Student: The target is a bacterial head-tail adaptor protein: MKTAIRAGQLKHVGVIKEASYTITGQPGDYITLFSSRFGIDKEAVSKVDEENNTGNKKSLSLFARYNNKIQNGQALFIFGNLYKISELDNEGFENRRLNLTITQI

The starting nanobody, numbered sequentially, is: QVQLVESGGGLVQAGGSLRLSCAASGSTFNIDNMGWYRQAPGKQRELVAAINSGGSVLYADSVKGRFTISRDNAKNTVYLQMNSLKPGDTAVYYCNLLQLAGEGVDEYWGQGTQVTVSS

Modelled complex:
Amino acid sequence: MKTAIRAGQLKHVGVIKEASYTITGQPGDYITLFSSRFGIDKEAVSKVDEENNTGNKKSLSLFARYNNKIQNGQALFIFGNLYKISELDNEGFENRRLNLTITQI
Amino acid sequence: QVQLVESGGGLVQAGGSLRLSCAASGSTFNIDNMGWYRQAPGKQRELVAAINSGGSVLYADSVKGRFTISRDNAKNTVYLQMNSLKPGDTAVYYCNLLQLAGEGVDEYWGQGTQVTVSS
Repeated sequence: MKTAIRAGQLKHVGVIKEASYTITGQPGDYITLFSSRFGIDKEAVSKVDEENNTGNKKSLSLFARYNNKIQNGQALFIFGNLYKISELDNEGFENRRLNLTITQI
Repeated sequence: QVQLVESGGGLVQAGGSLRLSCAASGSTFNIDNMGWYRQAPGKQRELVAAINSGGSVLYADSVKGRFTISRDNAKNTVYLQMNSLKPGDTAVYYCNLLQLAGEGVDEYWGQGTQVTVSS
């Protein structure tokens, strides 16, 4: 879908993170790479909420301006929660709009 | 404001070692992590290694087992020990510091230090 991002749609700050390890090789904290701004696709949020009625993992659809540093498998801290980026779509392969699906960790 | 001062770059033969240092000064509260990036001519800047205040580390695959990041929290200084250097490690190395700012982070960068690995 070729959709221009209008001014003010990117209202939410998120922090992109990567999984890390302790010096001894055990799982460590997520390490921050950068922060960026995101908009919400409200239709996808409503569908996930209807199917998830027990406080389980939630999936959200977000969008952002294209940024090649945002990649599948990274974590995103946004809305007070940590999510995994599970799908990433460079809309129309045009390097303008990035569509993301994120799932709460 | 945070200022970053790098040192330790230079010319070294393949197989050699260098140790980079980066000291942070100024308003150094709420530091999220510090790290090293590099940029070779004609390439994009890439993460080399990062370390948070709790000691968790992240390395680029191309440097794992050869490079070691460490941190002296009392001095707000990060180090990169680079062993078994290869010509492909030739780049400008930049110190990076991320400071918490509201819901996101502010990024600070050093001037860069050249590392040249001759074959």

Tutor: All structures and binding effects here come from computational prediction, not laboratory measurement.

Student: The first round changes binder S to D at position 56 and V to L at 57, in CDR2. S56 hydrogen-bonds to target D29's backbone, and V57 pairs backbones with target Y21. How is affinity affected?

Tutor: Predicted affinity falls sharply, and no reliable pose emerges. An aspartate beside target D29 may be repelled.

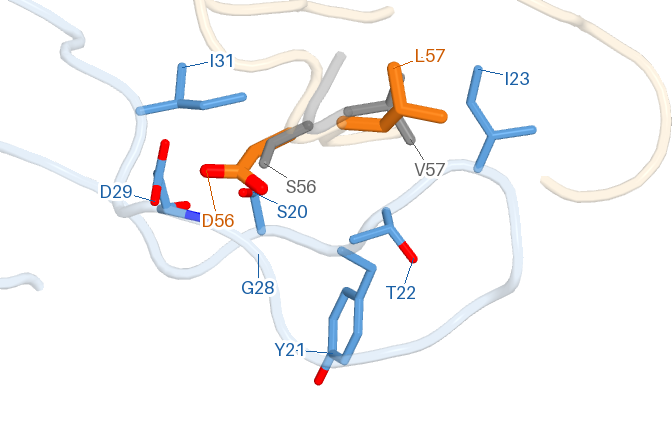
Substitutions at 56 and 57 near target Y21 and D29, with old side chains gray, new ones orange and the target blue. Dashes in these pictures mark polar contacts in a single prediction; some don't hold up in repeat predictions, and the text doesn't count them.

Student: Next are N to D at 52 and V to L at 105. N52 hydrogen-bonds to target D29; V105, in CDR3, rests on target T32 and F34 and forms a backbone hydrogen bond with S35. Is binding increased, decreased or unchanged?

Tutor: Greatly decreased in the prediction, with no dependable pose. Again, an added acid may repel target D29.

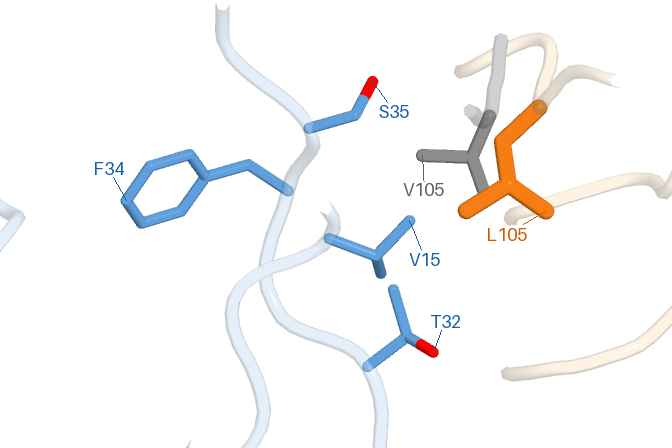
V to L at 105, near target T32, F34 and S35.

Student: What happens with N to S at 33 and S to T at 53? N33, in CDR1, hydrogen-bonds to target T32's backbone; S53 has no consistent partner.

Tutor: Predicted binding drops steeply, leaving the placement uncertain. Serine may be too short for that bond.

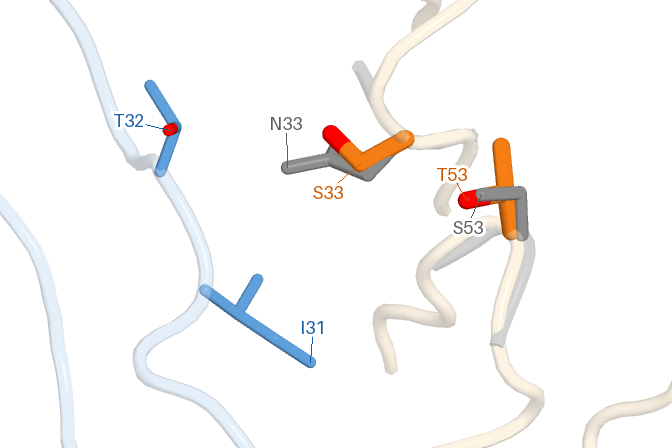
Substitutions at 33 and 53, near target I31 and T32.

Student: How does affinity respond to N to A at that same position 33, with G to P at 104, which grazes target V13, V15 and S35?

Tutor: Predicted affinity decreases greatly, without a settled pose. Alanine's side chain cannot hydrogen-bond, and proline may constrain the loop.

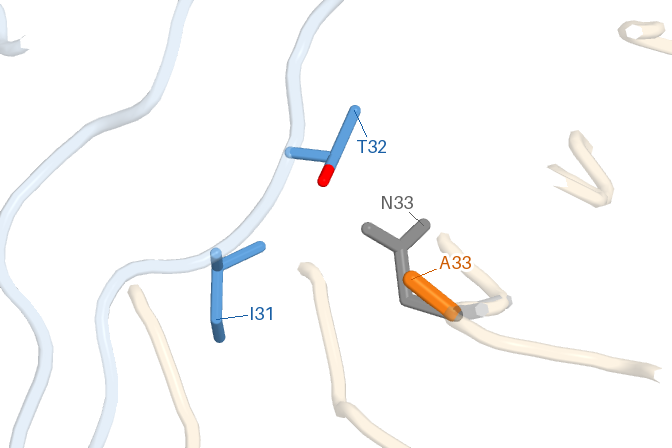
N to A at 33, near target I31 and T32.

Student: Classify D to S at 32 with L to V at 98. Binder D32 hydrogen-bonds to target T32, and L98 lies against target T32 and L33.

Tutor: Predicted binding is much decreased, and the pose is unresolved. Both shorter side chains may fall short of their partners.

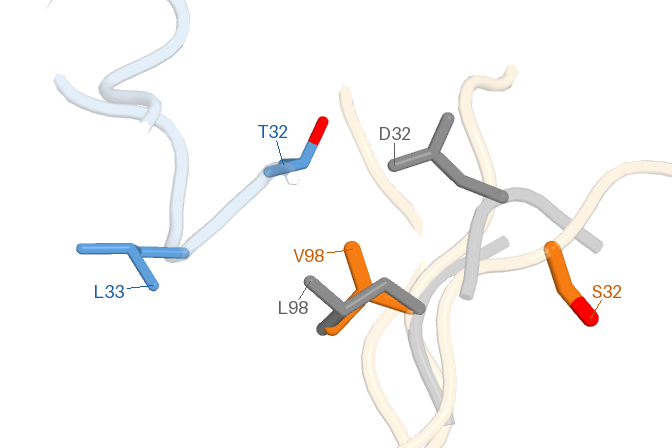
Substitutions at 32 and 98, near target T32 and L33.

Student: What about E to W at 103, which leans on target V13, with G to V at 104?

Tutor: Predicted binding goes far down, with no trustworthy pose. Tryptophan may be too bulky here.

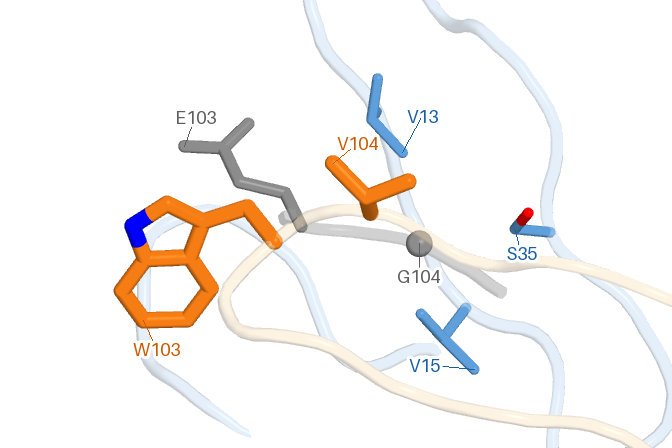
Substitutions at 103 and 104, near target V13, V15 and S35.

Student: Evaluate D to E at 32, target T32's partner, with E to F at 107, which brushes target L33 and F34.

Tutor: Predicted affinity decreases sharply, and placement is unclear. Glutamate keeps the charge, but its extra length may spoil the hydrogen bond.

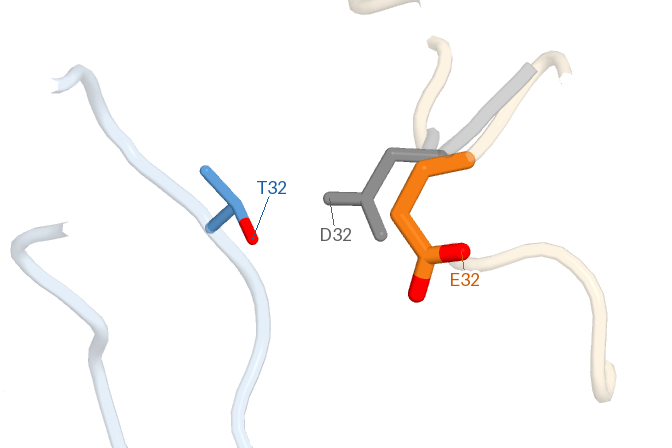
D to E at 32, near target T32.

Student: How would you classify N to S at 33 with L to F at 98? Both originals touch target T32.

Tutor: Predicted binding is decreased. The nanobody docks differently: S33 hydrogen-bonds to target G80's backbone, and F98 meets target F79 and G80. These contacts apparently don't compensate for the original ones.

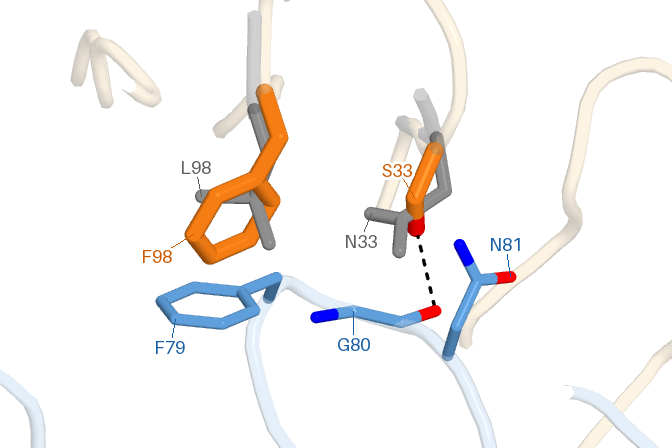
Substitutions at 33 and 98, near target F79, G80 and N81.

Student: What happens with N to H at 52 and V to M at 57? The originals hydrogen-bond to target D29 and Y21's backbone, respectively.

Tutor: Predicted binding goes up, and this becomes the reference, the design we build on. Both bonds survive, while H52 also presses against target D29 and M57 reaches target I23. Binder N33 and A50 gain packing on target I31, and N33 on T32, though L98 loses target L33. Added packing with preserved bonds probably helps, but neither substitution can take sole credit.

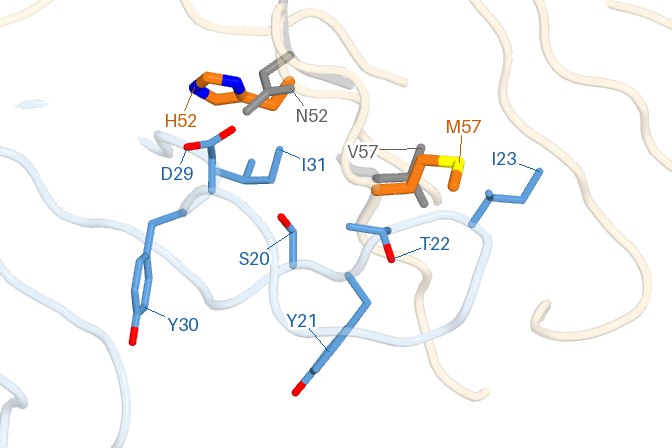
Substitutions at 52 and 57, near target Y21, I23 and D29.

Student: Evaluate V to S at 105 and E to V at 107. Both originals touch target F34, and V105 also contacts T32 and S35.

Tutor: Predicted affinity falls far below the reference. The pose changes, putting both new residues against target P27. Losing valine's nonpolar bulk may loosen CDR3's hold.

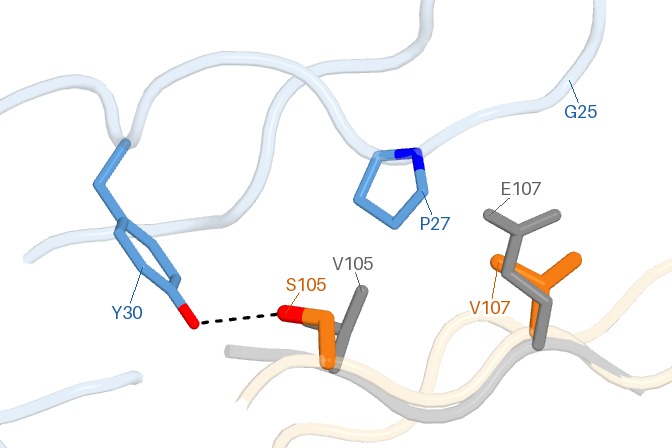
Substitutions at 105 and 107, near target G25, P27 and Y30.

Student: Classify H to M at 52, target D29's partner, with G to S at the lightly engaged 104.

Tutor: Strongly decreased, by prediction, with no convincing pose. Methionine cannot donate histidine's hydrogen bond, which may matter.

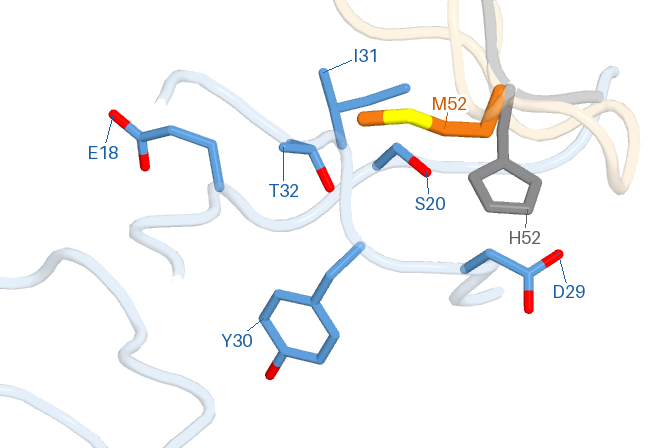
H to M at 52, near target D29 and I31.

Student: What happens with I to M at 51, which skims target I31, and G to T at 104?

Tutor: Predicted binding drops substantially, and the pose shifts. M51 still skims target I31, and T104 finds no lasting partner. Binder N33, E103 and V105 lose packing on target T32, V13 and F34, respectively, suggesting an indirect effect through loop shape.

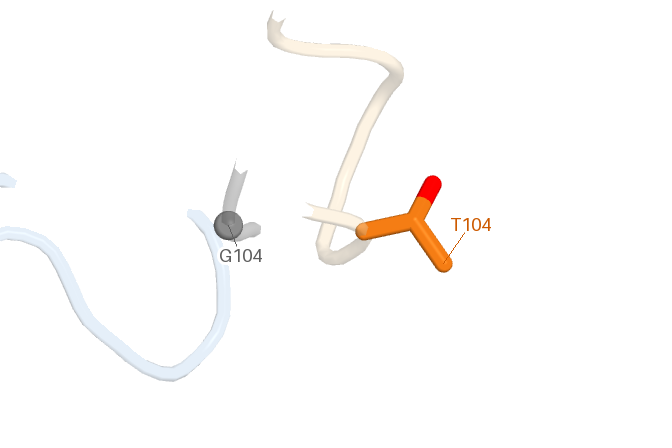
G to T at 104, with no target residue close enough to draw.

Student: Evaluate N to R at 33 and V to W at 105. Both originals nestle against target T32 and its neighbors.

Tutor: Predicted affinity decreases greatly, with no credible pose. Such large side chains probably crowd this strand.

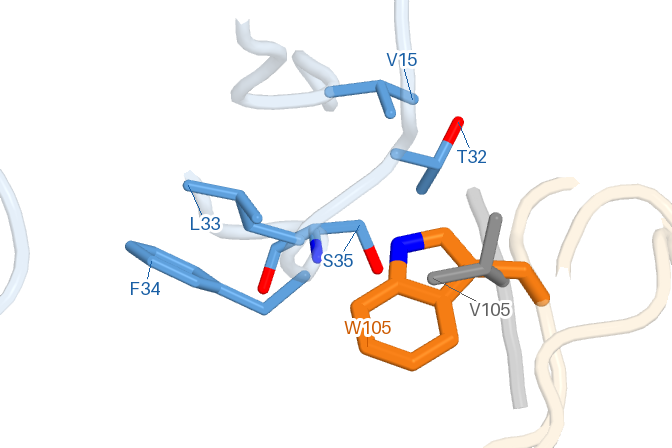
V to W at 105, near target V15, T32 and F34.

Student: Classify D to S at 32 with S to L at 56. D32 bonds to target T32; S56 fits against target S20, Y21 and G28, hydrogen-bonding to S20 and D29's backbone.

Tutor: Predicted binding is heavily decreased, and docking is uncertain. Leucine lacks the hydroxyl and may overfill that niche.

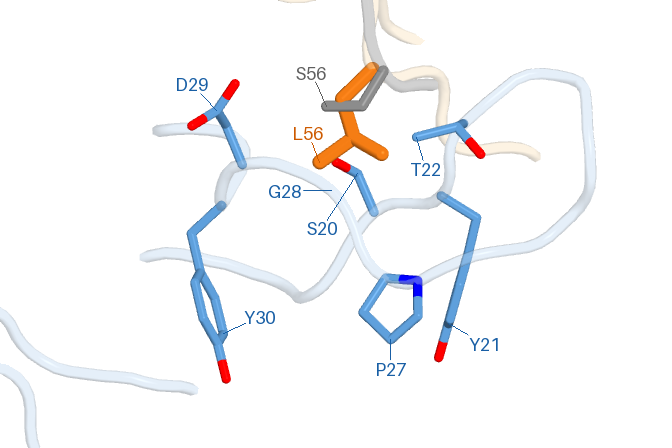
S to L at 56, near target S20, G28 and D29.

Student: What happens with G to P at 104 and V to Q at 105? Glycine grazes the target, while valine sits on its T32, F34 and S35.

Tutor: Predicted binding goes far down. In a shifted pose, P104 only brushes target S35 and Q105 target T32, and binder N33, L58 and E103 lose packing. A stiffer loop or polar glutamine could be responsible.

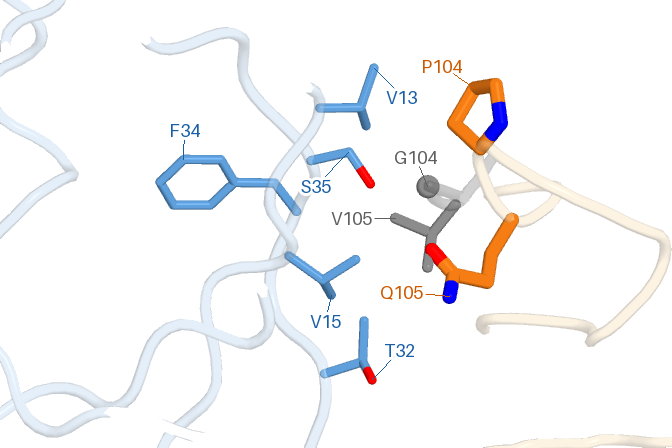
Substitutions at 104 and 105, near target T32, F34 and S35.

Student: Evaluate L to D at 100, which has no regular partner, with G to R at 104, loosely beside target V13, V15 and S35.

Tutor: Predicted affinity increases, making this the reference. D100 forms a salt bridge with target K17 and hydrogen-bonds and packs with target T32. Binder D32 adds contacts with target T32, and H52 with I31, while N33, L58 and V105 lose some packing. The charge pairing is the likeliest reason, since R104 has no stable target contact, but the substitutions aren't separated.

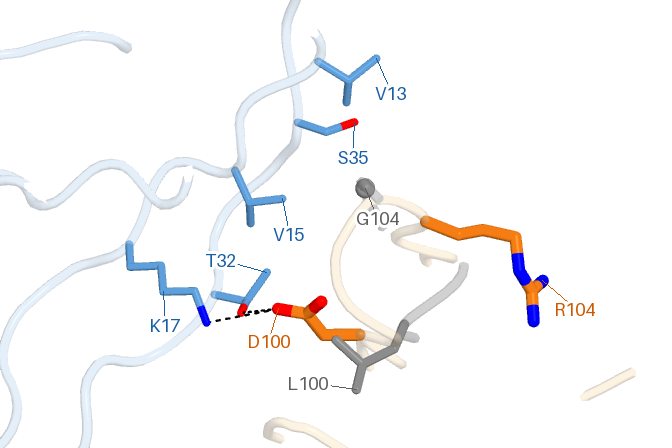
Substitutions at 100 and 104, near target K17 and T32.

Student: Classify A to P at 50, which touches target I31, with D to S at 100, target K17's partner.

Tutor: Predicted binding is greatly decreased, with no firm pose. Serine cannot form the salt bridge, and proline may distort the binder's strand.

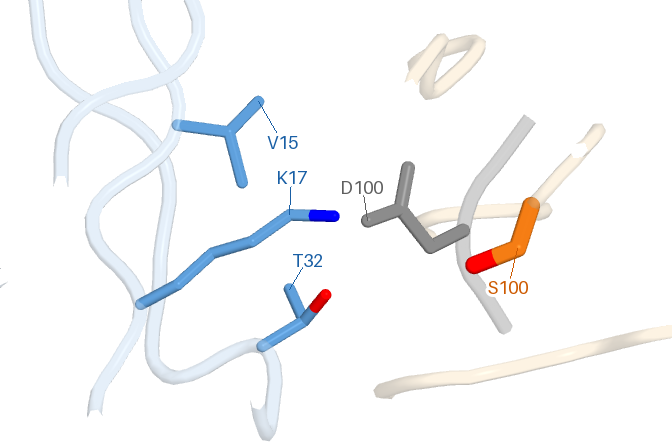
D to S at 100, near target K17 and T32.

Student: What happens with H to R at 52, which contacts target D29 and I31, and M to N at 57, which contacts target Y21 and I23?

Tutor: Predicted binding falls steeply, and the pose is doubtful. Arginine may fit poorly despite its complementary charge, and asparagine suits target I23 less than methionine does.

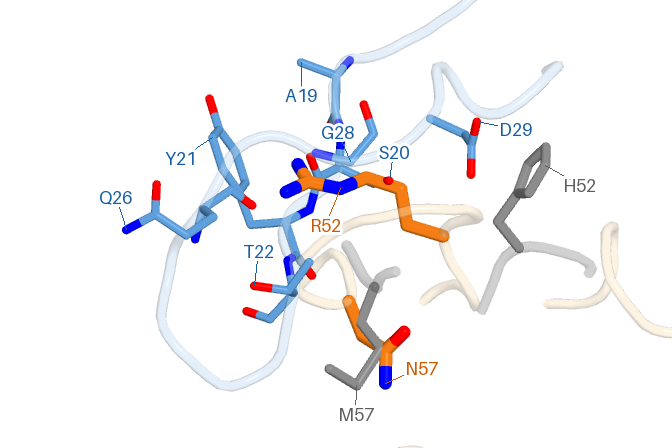
Substitutions at 52 and 57, near target Y21 and D29.

Student: Evaluate L to Y at 58, which rests on target E18, with E to Y at 107, lightly touching target L33 and F34.

Tutor: Predicted affinity decreases sharply, with no reliable placement. The contacts offer no clear explanation.

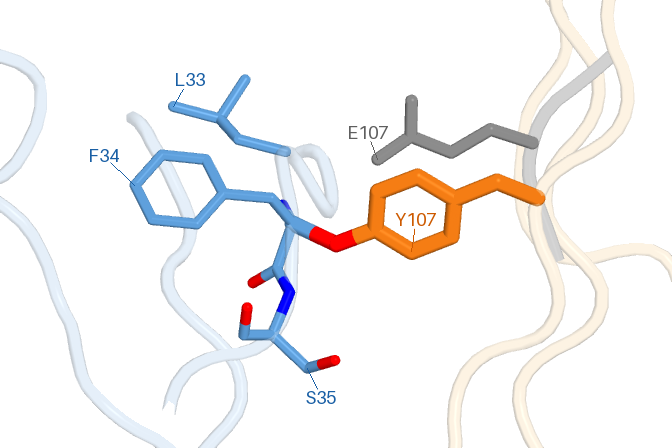
E to Y at 107, near target L33, F34 and S35.

Student: Which design is best overall?

Tutor: The one carrying H52, M57, D100 and R104. Its predicted binding is far better than the start's, with a moderately confident interface: QVQLVESGGGLVQAGGSLRLSCAASGSTFNIDNMGWYRQAPGKQRELVAAIHSGGSMLYADSVKGRFTISRDNAKNTVYLQMNSLKPGDTAVYYCNLLQDAGERVDEYWGQGTQVTVSS

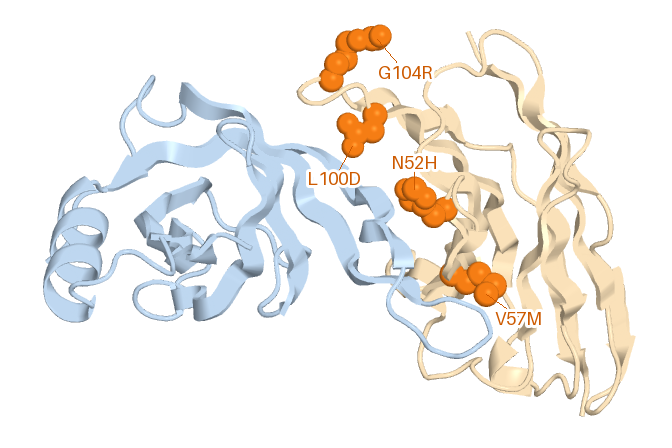
The final complex, with target pale blue, binder pale orange and changed side chains as orange spheres.

Student: What does this target want from a binder?

Tutor: The predictions favor polar contacts around target T32, from binder D32, N33 and D100, with that last acid also pairing with target K17. Near target D29, they favor a hydrogen-bond donor that also packs, H52, and a small hydroxyl, S56. Position 57 pairs backbones with target Y21 and suits a long nonpolar side chain reaching I23. Modest nonpolar residues supply further packing: A50 on target I31, L58 on E18, L98 on T32 and L33, and V105 on V15, T32 and S35. Framework Q44 hydrogen-bonds to target N68.

They disfavor acids near target D29, new aromatics in CDR3, prolines at 50 or 104, and replacing binder D32, N33 or V105. Since substitutions always come in pairs, each single-position preference remains an inference.